# Tuning a minibinder against a clostridial CinA family protein

The target is a CinA family protein from Clostridia, possibly a single domain of it. Its site combines an exposed β-strand edge with a neighboring helical surface. The 73-residue starting binder pairs its first strand with that edge and lays its second helix across the helices.

Target sequence: MCGTLPCSKRKRGKHVTLEELCPLVIARARERHVTLGTAESLTGGMICSSLVGVSGASEVLLGGVCSYAESVKHRLLGVPQEIIDTVGVVSAPCASAMAEGARHALGCDVAVSATGVAGPGGGTMETPVGTVFLGIATPLQTCVEECHFEGDRRSVRRQSVEKALQMILQSI

Starting binder: QTRRYVVPNFDREALPAALGLSDDDYPKARSLAILYARDHRLPRITPEEFLEVLSTAFGSDGFDRAYEVLERR

Structure prediction before any mutation:
């Protein structure tokens, strides 16, 4: 009697980690001759820092802006003050403006942005803890994904970085 | 549940010039398009919808000039 269903029920075996995603992003960007940039808030620079950790990153990664304060989002990335004052920084328009702003300021081909509520505080009914907007700006279009991650502050920030890297891979 | 919003890029120089936009106004236009997509539950905004948003925000003269840029694409 076999008695088990291991292969037909088995999920893909392993979560693709930051350590696995980062080399893939850099390798594809180099292959495609695409330059990268970041605009980070809740992730605190972790997207940029993770990419820097890959040997050869300097050929394609132009840099990042860690726009943690609202004023820095406006001053450095050109996020419209009207958006900050109305719908706030945890929003699709803010994530879009951050990504476009980084693309312009850094002169990169593709820029990814992250803004959200990592917790444990700062959530609202509209944007509960774990709400993260991730933007990606390319020459052809800007996409924003609204995500709702579970887990603590560290986990929300890590999932945001992983999602941002996946979005870069999907776009280049 | 993940929601996704897509706004096409235009010629960053030609479209702002046709609309009389400053460097600050272009990001405002794109932010308004994202809000429009959210409010209408649109996963992607078309160039025509983007120009409709711009006409609402900046007036009909801007719309006509931007429409001419689209026709030359």
């Amino acid at each position: 009697m076999c008695g088990t269903l291991p292969c037909s029920k088995r999920k893909r075996g392993k979560h693709v980690t930051l350590e696995e995603l980062c080399p893939l992003v850099i390798a594809r960007a180099r292959e495609r001759h695409v330059t990268l940039g970041t605009a980070e808030s809740l992730t605190g620079g972790m997207i940029c820092s993770s990419l820097v950790g890959v040997s050869g990153a300097s050929e394609v990664l132009l840099g990042g802006v860690c726009s943690y304060a609202e004023s820095v989002k406006h001053r450095l990335l050109g996020v419209p003050q009207e958006i900050i004052d109305t719908v706030g920084v945890v929003s699709a328009p803010c994530a879009s403006a951050m990504a476009e702003g980084a693309r312009h300021a850094l002169g990169c081909d593709v820029a990814v942005s992250a803004t959200g509520v990592a917790g444990p505080g700062g959530g609202t009914m509209e944007t509960p803890v774990g709400t993260v907007f991730l933007g990606i700006a390319t020459p052809l279009q800007t996409c924003v994904e609204e995500c709702h991650f579970e887990g603590d502050r560290r986990s929300v920030r890590r999932q945001s970085v992983e999602k941002a890297l996946q979005m870069i891979l999907q776009s280049i | 549940q993940t929601r996704r919003y897509v706004v096409p890029n235009f010629d960053r120089e030609a479209l702002p010039a046709a609309l009389g936009l400053s460097d600050d106004d272009y990001p405002k236009a794109r932010s308004l398009a994202i809000l429009y997509a959210r409010d209408h539950r649109l996963p992607r905004i078309t160039p025509e919808e983007f120009l409709e948003v711009l006409s609402t925000a900046f007036g009909s003269d801007g719309f006509d000039r931007a429409y001419e840029v689209l026709e030359r694409r």

All structures and outcomes here come from comparing computed models of the complex, and none is measured.

## 1. Pro8Gly

Binder Pro8, in the pairing strand, only grazes target Leu140 and Gln141. Engineered into the starting binder, Pro8Gly greatly loosens predicted binding. The binder can no longer be placed reliably. With so little contact at stake, proline probably matters by holding the backbone in shape.

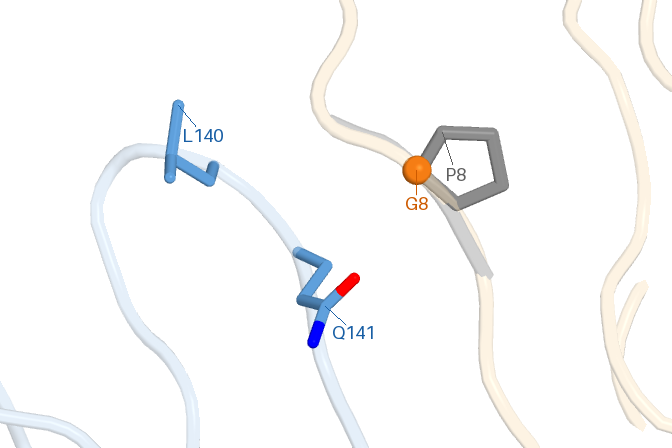
Pro8Gly near target Leu140 and Gln141, with the old side chain gray, the new residue orange and target residues blue. Dashes in these pictures mark polar contacts in a single prediction; a bond that most other predictions lack is treated as absent in the text.

## 2. Asn9Leu/Arg30Lys

Binder Asn9, in the loop after the strand, hydrogen-bonds to the backbone of target Thr138 and Leu140, while helical Arg30 forms a salt bridge with target Glu100. After Asn9Leu/Arg30Lys, predicted affinity is much lower. No convincing complex emerges. Leucine cannot make side-chain hydrogen bonds and lysine has a shorter reach than arginine, so either could be responsible.

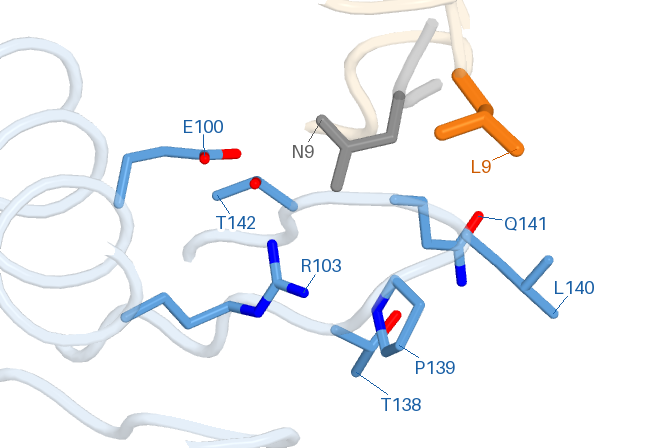
Asn9Leu, with target Glu100, Arg103 and Thr138 through Thr142.

## 3. Tyr5His

Binder Tyr5 pairs its backbone with target Val144 and rests against Ala92. For modelled binding, Tyr5His is unfavorable. The binder docks differently, leaving His5 without a consistent partner. The larger tyrosine ring may help seat the strand.

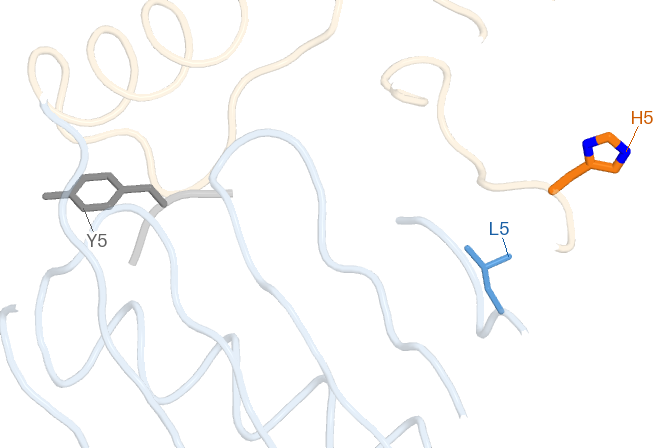
Tyr5His near target Leu5, with the old binder laid onto the new pose.

## 4. Ser31Arg

Binder Ser31, on the helix, touches target Ile83. Introduce Ser31Arg and what you get is a steep decline in predicted binding. The binder's position becomes uncertain, plausibly because arginine is too long for a spot so close to the target.

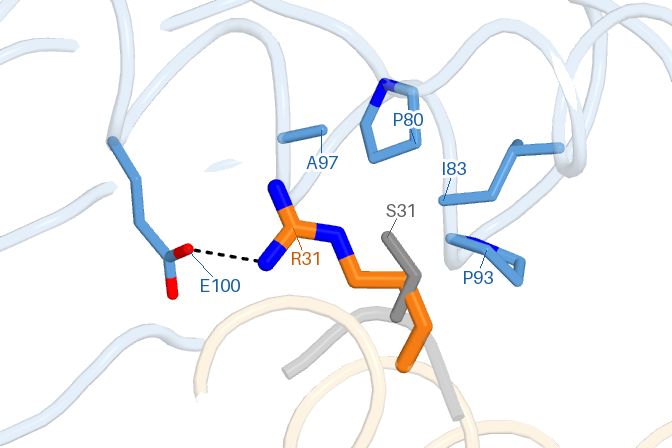
Ser31Arg among target Pro80, Ile83, Pro93, Ala97 and Glu100.

## 5. Val6Asn

Binder Val6 lies against Gln141 and Cys143 on the target strand. Here is the call for Val6Asn: predicted binding is roughly flat. Asn6 keeps both contacts and hydrogen-bonds to Gln141, but binder Arg3 loses its salt bridge to target Glu146, and binder Pro27 slips off target Pro80. These changes may cancel out, and the starting binder remains the current lead.

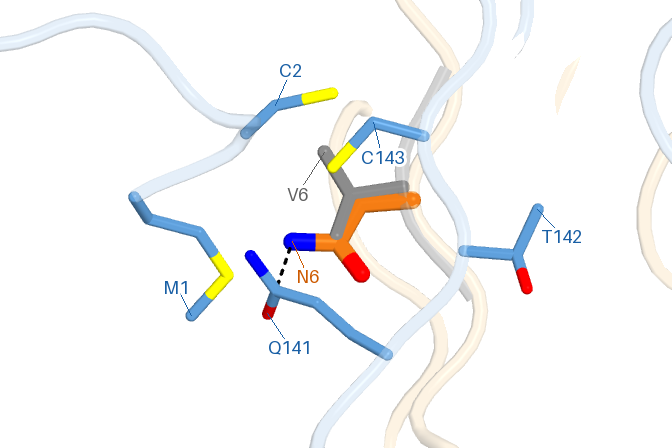
Val6Asn beside target Gln141, Thr142 and Cys143.

## 6. Asn9Pro

Binder Asn9 touches target Leu140 and Gln141, and one of its hydrogen bonds joins its own backbone to that of Leu140. Engineered into the current lead, Asn9Pro sharply weakens modelled binding. No dependable docking remains. Proline lacks both a backbone NH and a side-chain amide, so it probably cannot sustain asparagine's hydrogen bonds.

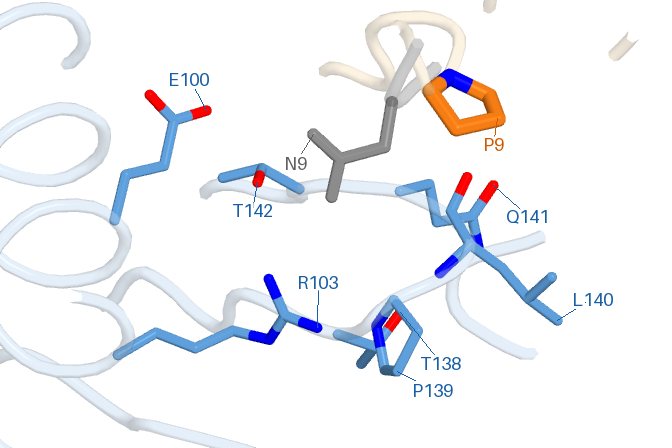
Asn9Pro, with target Glu100, Arg103 and Thr138 through Thr142.

## 7. Leu35Asp

Binder Leu35, on the helix, leans on target Pro93. After Leu35Asp, predicted affinity is higher, and this design becomes the current lead.

Asp35 still touches Pro93, and the gains appear elsewhere. Binder Arg38 forms a salt bridge with target Glu146, while binder Arg4 and Ile34 reach target Cys143 and Val144, respectively. Contacts with target Ala92, Gln141 and His104 are lost by binder Tyr5, Asn9 and Arg12. Aspartate may help orient Arg38, about one helical turn away.

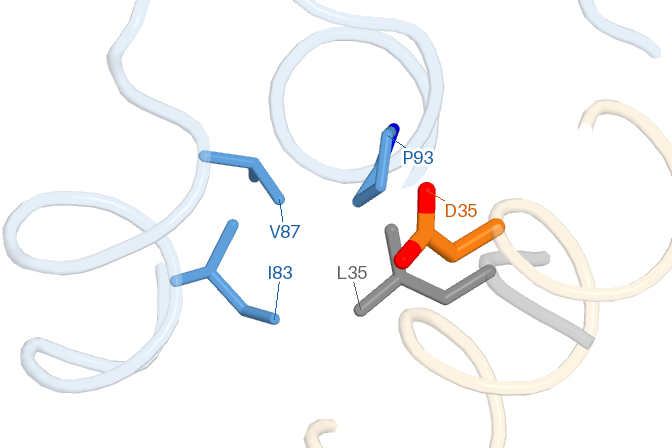
Leu35Asp near target Ile83, Val87 and Pro93.

## 8. Lys28Ala/Leu32Phe

On the binder helix, Lys28 touches target Pro80 and forms a salt bridge with Glu82, while Leu32 just brushes target Ile83. Lys28Ala/Leu32Phe is strongly unfavorable for predicted binding. The modelled complex is unreliable. Losing the charge pair is a plausible cause, though this design does not separate the mutations.

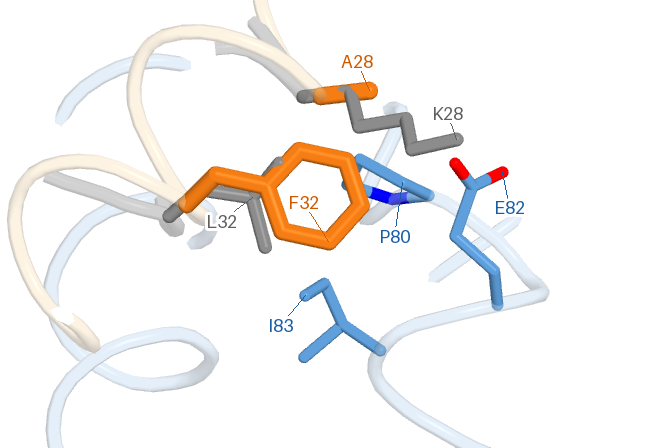
Lys28Ala/Leu32Phe with target Pro80, Glu82 and Ile83.

## 9. Ser31Thr

In the current lead, Ser31 nestles against target Ile83 and Pro93 and hydrogen-bonds to the Pro93 backbone. Introduce Ser31Thr and you get a large drop in computed binding. No clear binding mode survives. Threonine keeps the hydroxyl, so its extra methyl may fit poorly as the helix sits in this particular lead.

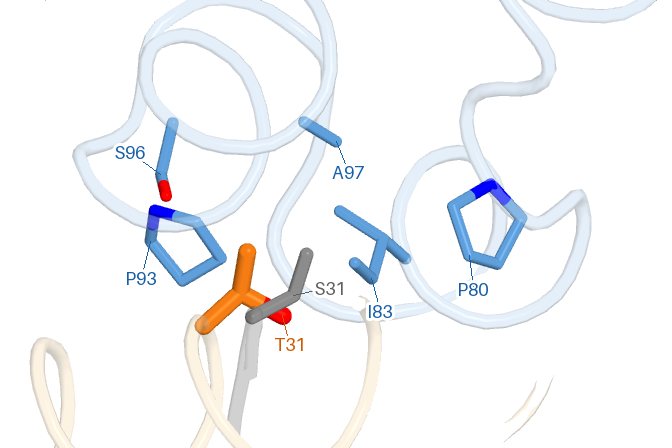
Ser31Thr among target Pro80, Ile83, Pro93, Ser96 and Ala97.

## 10. Val7Asn/Arg30Asn

Binder Val7 pairs backbone to backbone with target Thr142, and Arg30 bridges to target Glu100. The call for Val7Asn/Arg30Asn: expected binding is far down. Where the binder sits is now doubtful. Asn30 cannot form the salt bridge, and asparagine suits strands less well than valine, so both mutations may contribute.

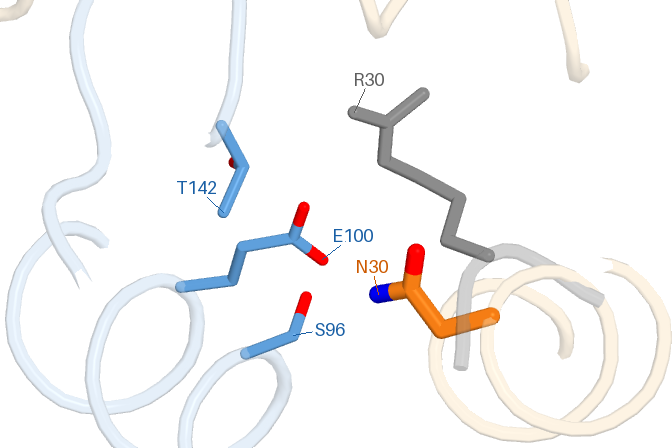
Arg30Asn near target Ser96, Glu100 and Thr142, with the variant laid onto the earlier design's pose.

## 11. Val7Thr/Lys28Tyr

Binder Val7 supplies strand pairing to target Thr142, and Lys28 meets target Pro80 and Glu82. Engineered into the current lead, Val7Thr/Lys28Tyr greatly loosens predicted binding. The partners find no trustworthy arrangement. Threonine keeps valine's branched shape, making the lost lysine charge the likelier cause, though neither mutation is tested alone.

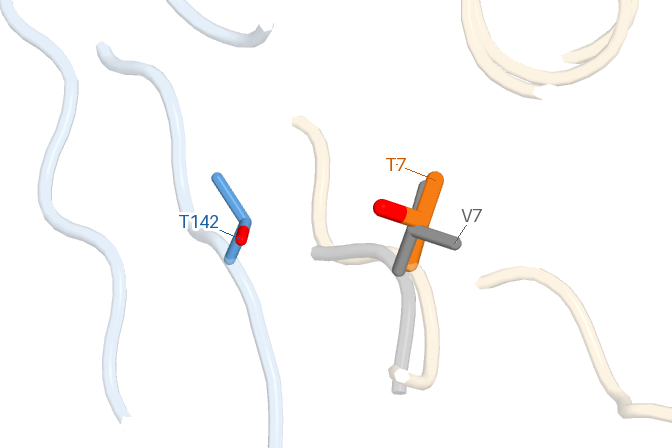
Val7Thr opposite target Thr142.

## 12. Lys28Trp

This time binder Lys28, the partner of target Pro80 and Glu82, changes alone. After Lys28Trp, modelled affinity is much lower. Trp28 covers target Pro80, Glu82 and Ile83, but the salt bridge is gone. Binder Ile34 and Asp35 also lose target Val144 and Pro93, while hydrogen bonds around binder Asn9 rearrange. Aromatic bulk seems a poor substitute for charge here and may displace the helix.

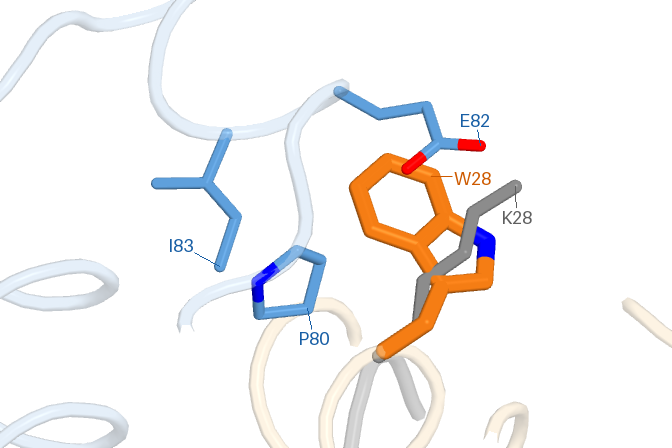
Lys28Trp against target Pro80, Glu82 and Ile83.

## 13. Pro27Arg/Ile34Met

On the binder helix, Pro27 skims target Pro80, and Ile34 sits on target Ala92, Pro93, Ser96 and Val144. Pro27Arg/Ile34Met is strongly favorable for predicted binding, and both mutations join Leu35Asp in the current lead.

Arg27 hydrogen-bonds to the backbone of target Leu77 and Ala97 and touches Gly78. Met34 keeps isoleucine's partners and adds target Thr142, and binder Arg38 now touches target Ala92. Arginine probably reaches carbonyls that proline cannot bond with, while flexible methionine may better fill the seam between the target's helix and strand. Their separate contributions are unknown.

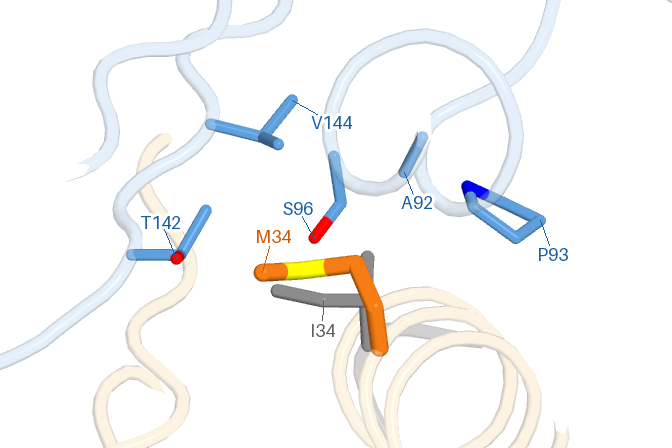
Ile34Met among target Ala92, Pro93, Ser96, Thr142 and Val144.

## 14. Ser31Thr/Asp39Lys

Binder Ser31 now touches only target Ile83, and Asp39, further along the helix, has no lasting target contact. Introduce Ser31Thr/Asp39Lys and what you get is no real shift in predicted binding, so the current lead stays. Thr31 contacts target Pro80, Ile83, Pro93 and Ala97, while Lys39 finds no partner. Binder Asn9 and Arg27 lose touch with target Gln141 and Gly78, perhaps offsetting the gain. Compared with design 9, the helix may now have more room for threonine.

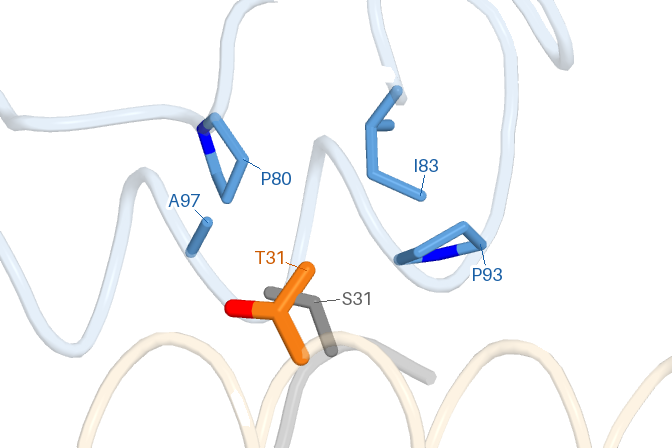
Ser31Thr with target Pro80, Ile83, Pro93 and Ala97.

## 15. Ser31Thr/Leu32Phe

Binder Ser31 and, marginally, Leu32 both touch target Ile83. The call for Ser31Thr/Leu32Phe: computed binding is about flat, and neither mutation is kept. Thr31 makes the same contacts as in design 14, Phe32 rests on Ile83, and binder Arg27 trades target Gly78 for His104. Phenylalanine being tolerated points toward Lys28Ala as the problem in design 8, although the backgrounds differ.

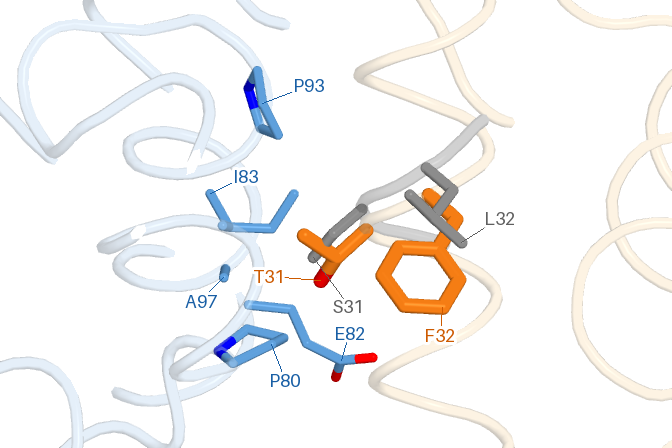
Ser31Thr/Leu32Phe with target Pro80, Glu82, Ile83, Pro93 and Ala97.

## What this target wants from a binder

The best overall is design 13, carrying Pro27Arg/Ile34Met/Leu35Asp. It is predicted to bind far better than the start, with a confidently modelled interface.

Final binder: QTRRYVVPNFDREALPAALGLSDDDYRKARSLAMDYARDHRLPRITPEEFLEVLSTAFGSDGFDRAYEVLERR

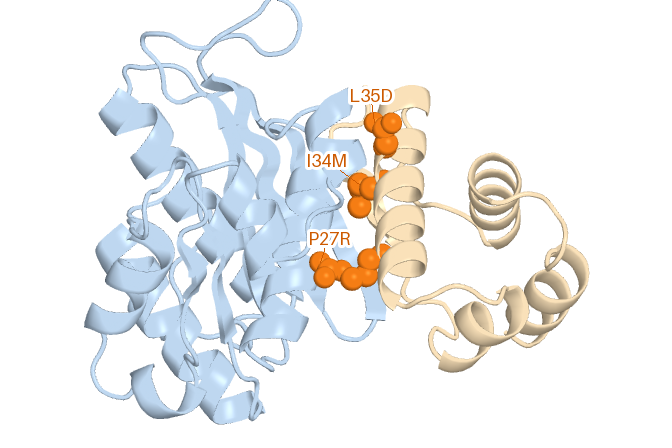
The final complex, with the target pale blue, the binder pale orange and the Pro27Arg/Ile34Met/Leu35Asp side chains as orange spheres.

The predictions favor a binder whose backbone at positions 3, 5, 7 and 9 pairs with target Glu146, Val144, Thr142 and Leu140. They favor keeping binder Tyr5, the rigid Pro8 and the hydrogen-bonding Asn9, while position 6 accepts valine or asparagine.

On the binder helix, they favor positive Lys28 and Arg30 opposite target Glu82 and Glu100. They also favor Arg27 reaching the target backbone in combination with Met34 in the largely nonpolar seam. Aspartate is preferred over leucine at 35, where it comes with a salt bridge from binder Arg38 to target Glu146.

Binder position 31 is best kept small: serine is the safest choice, and threonine is tolerated only in some backgrounds. The models argue against arginine there, glycine at 8, proline at 9, and trading the helix's salt bridges for neutral or aromatic side chains.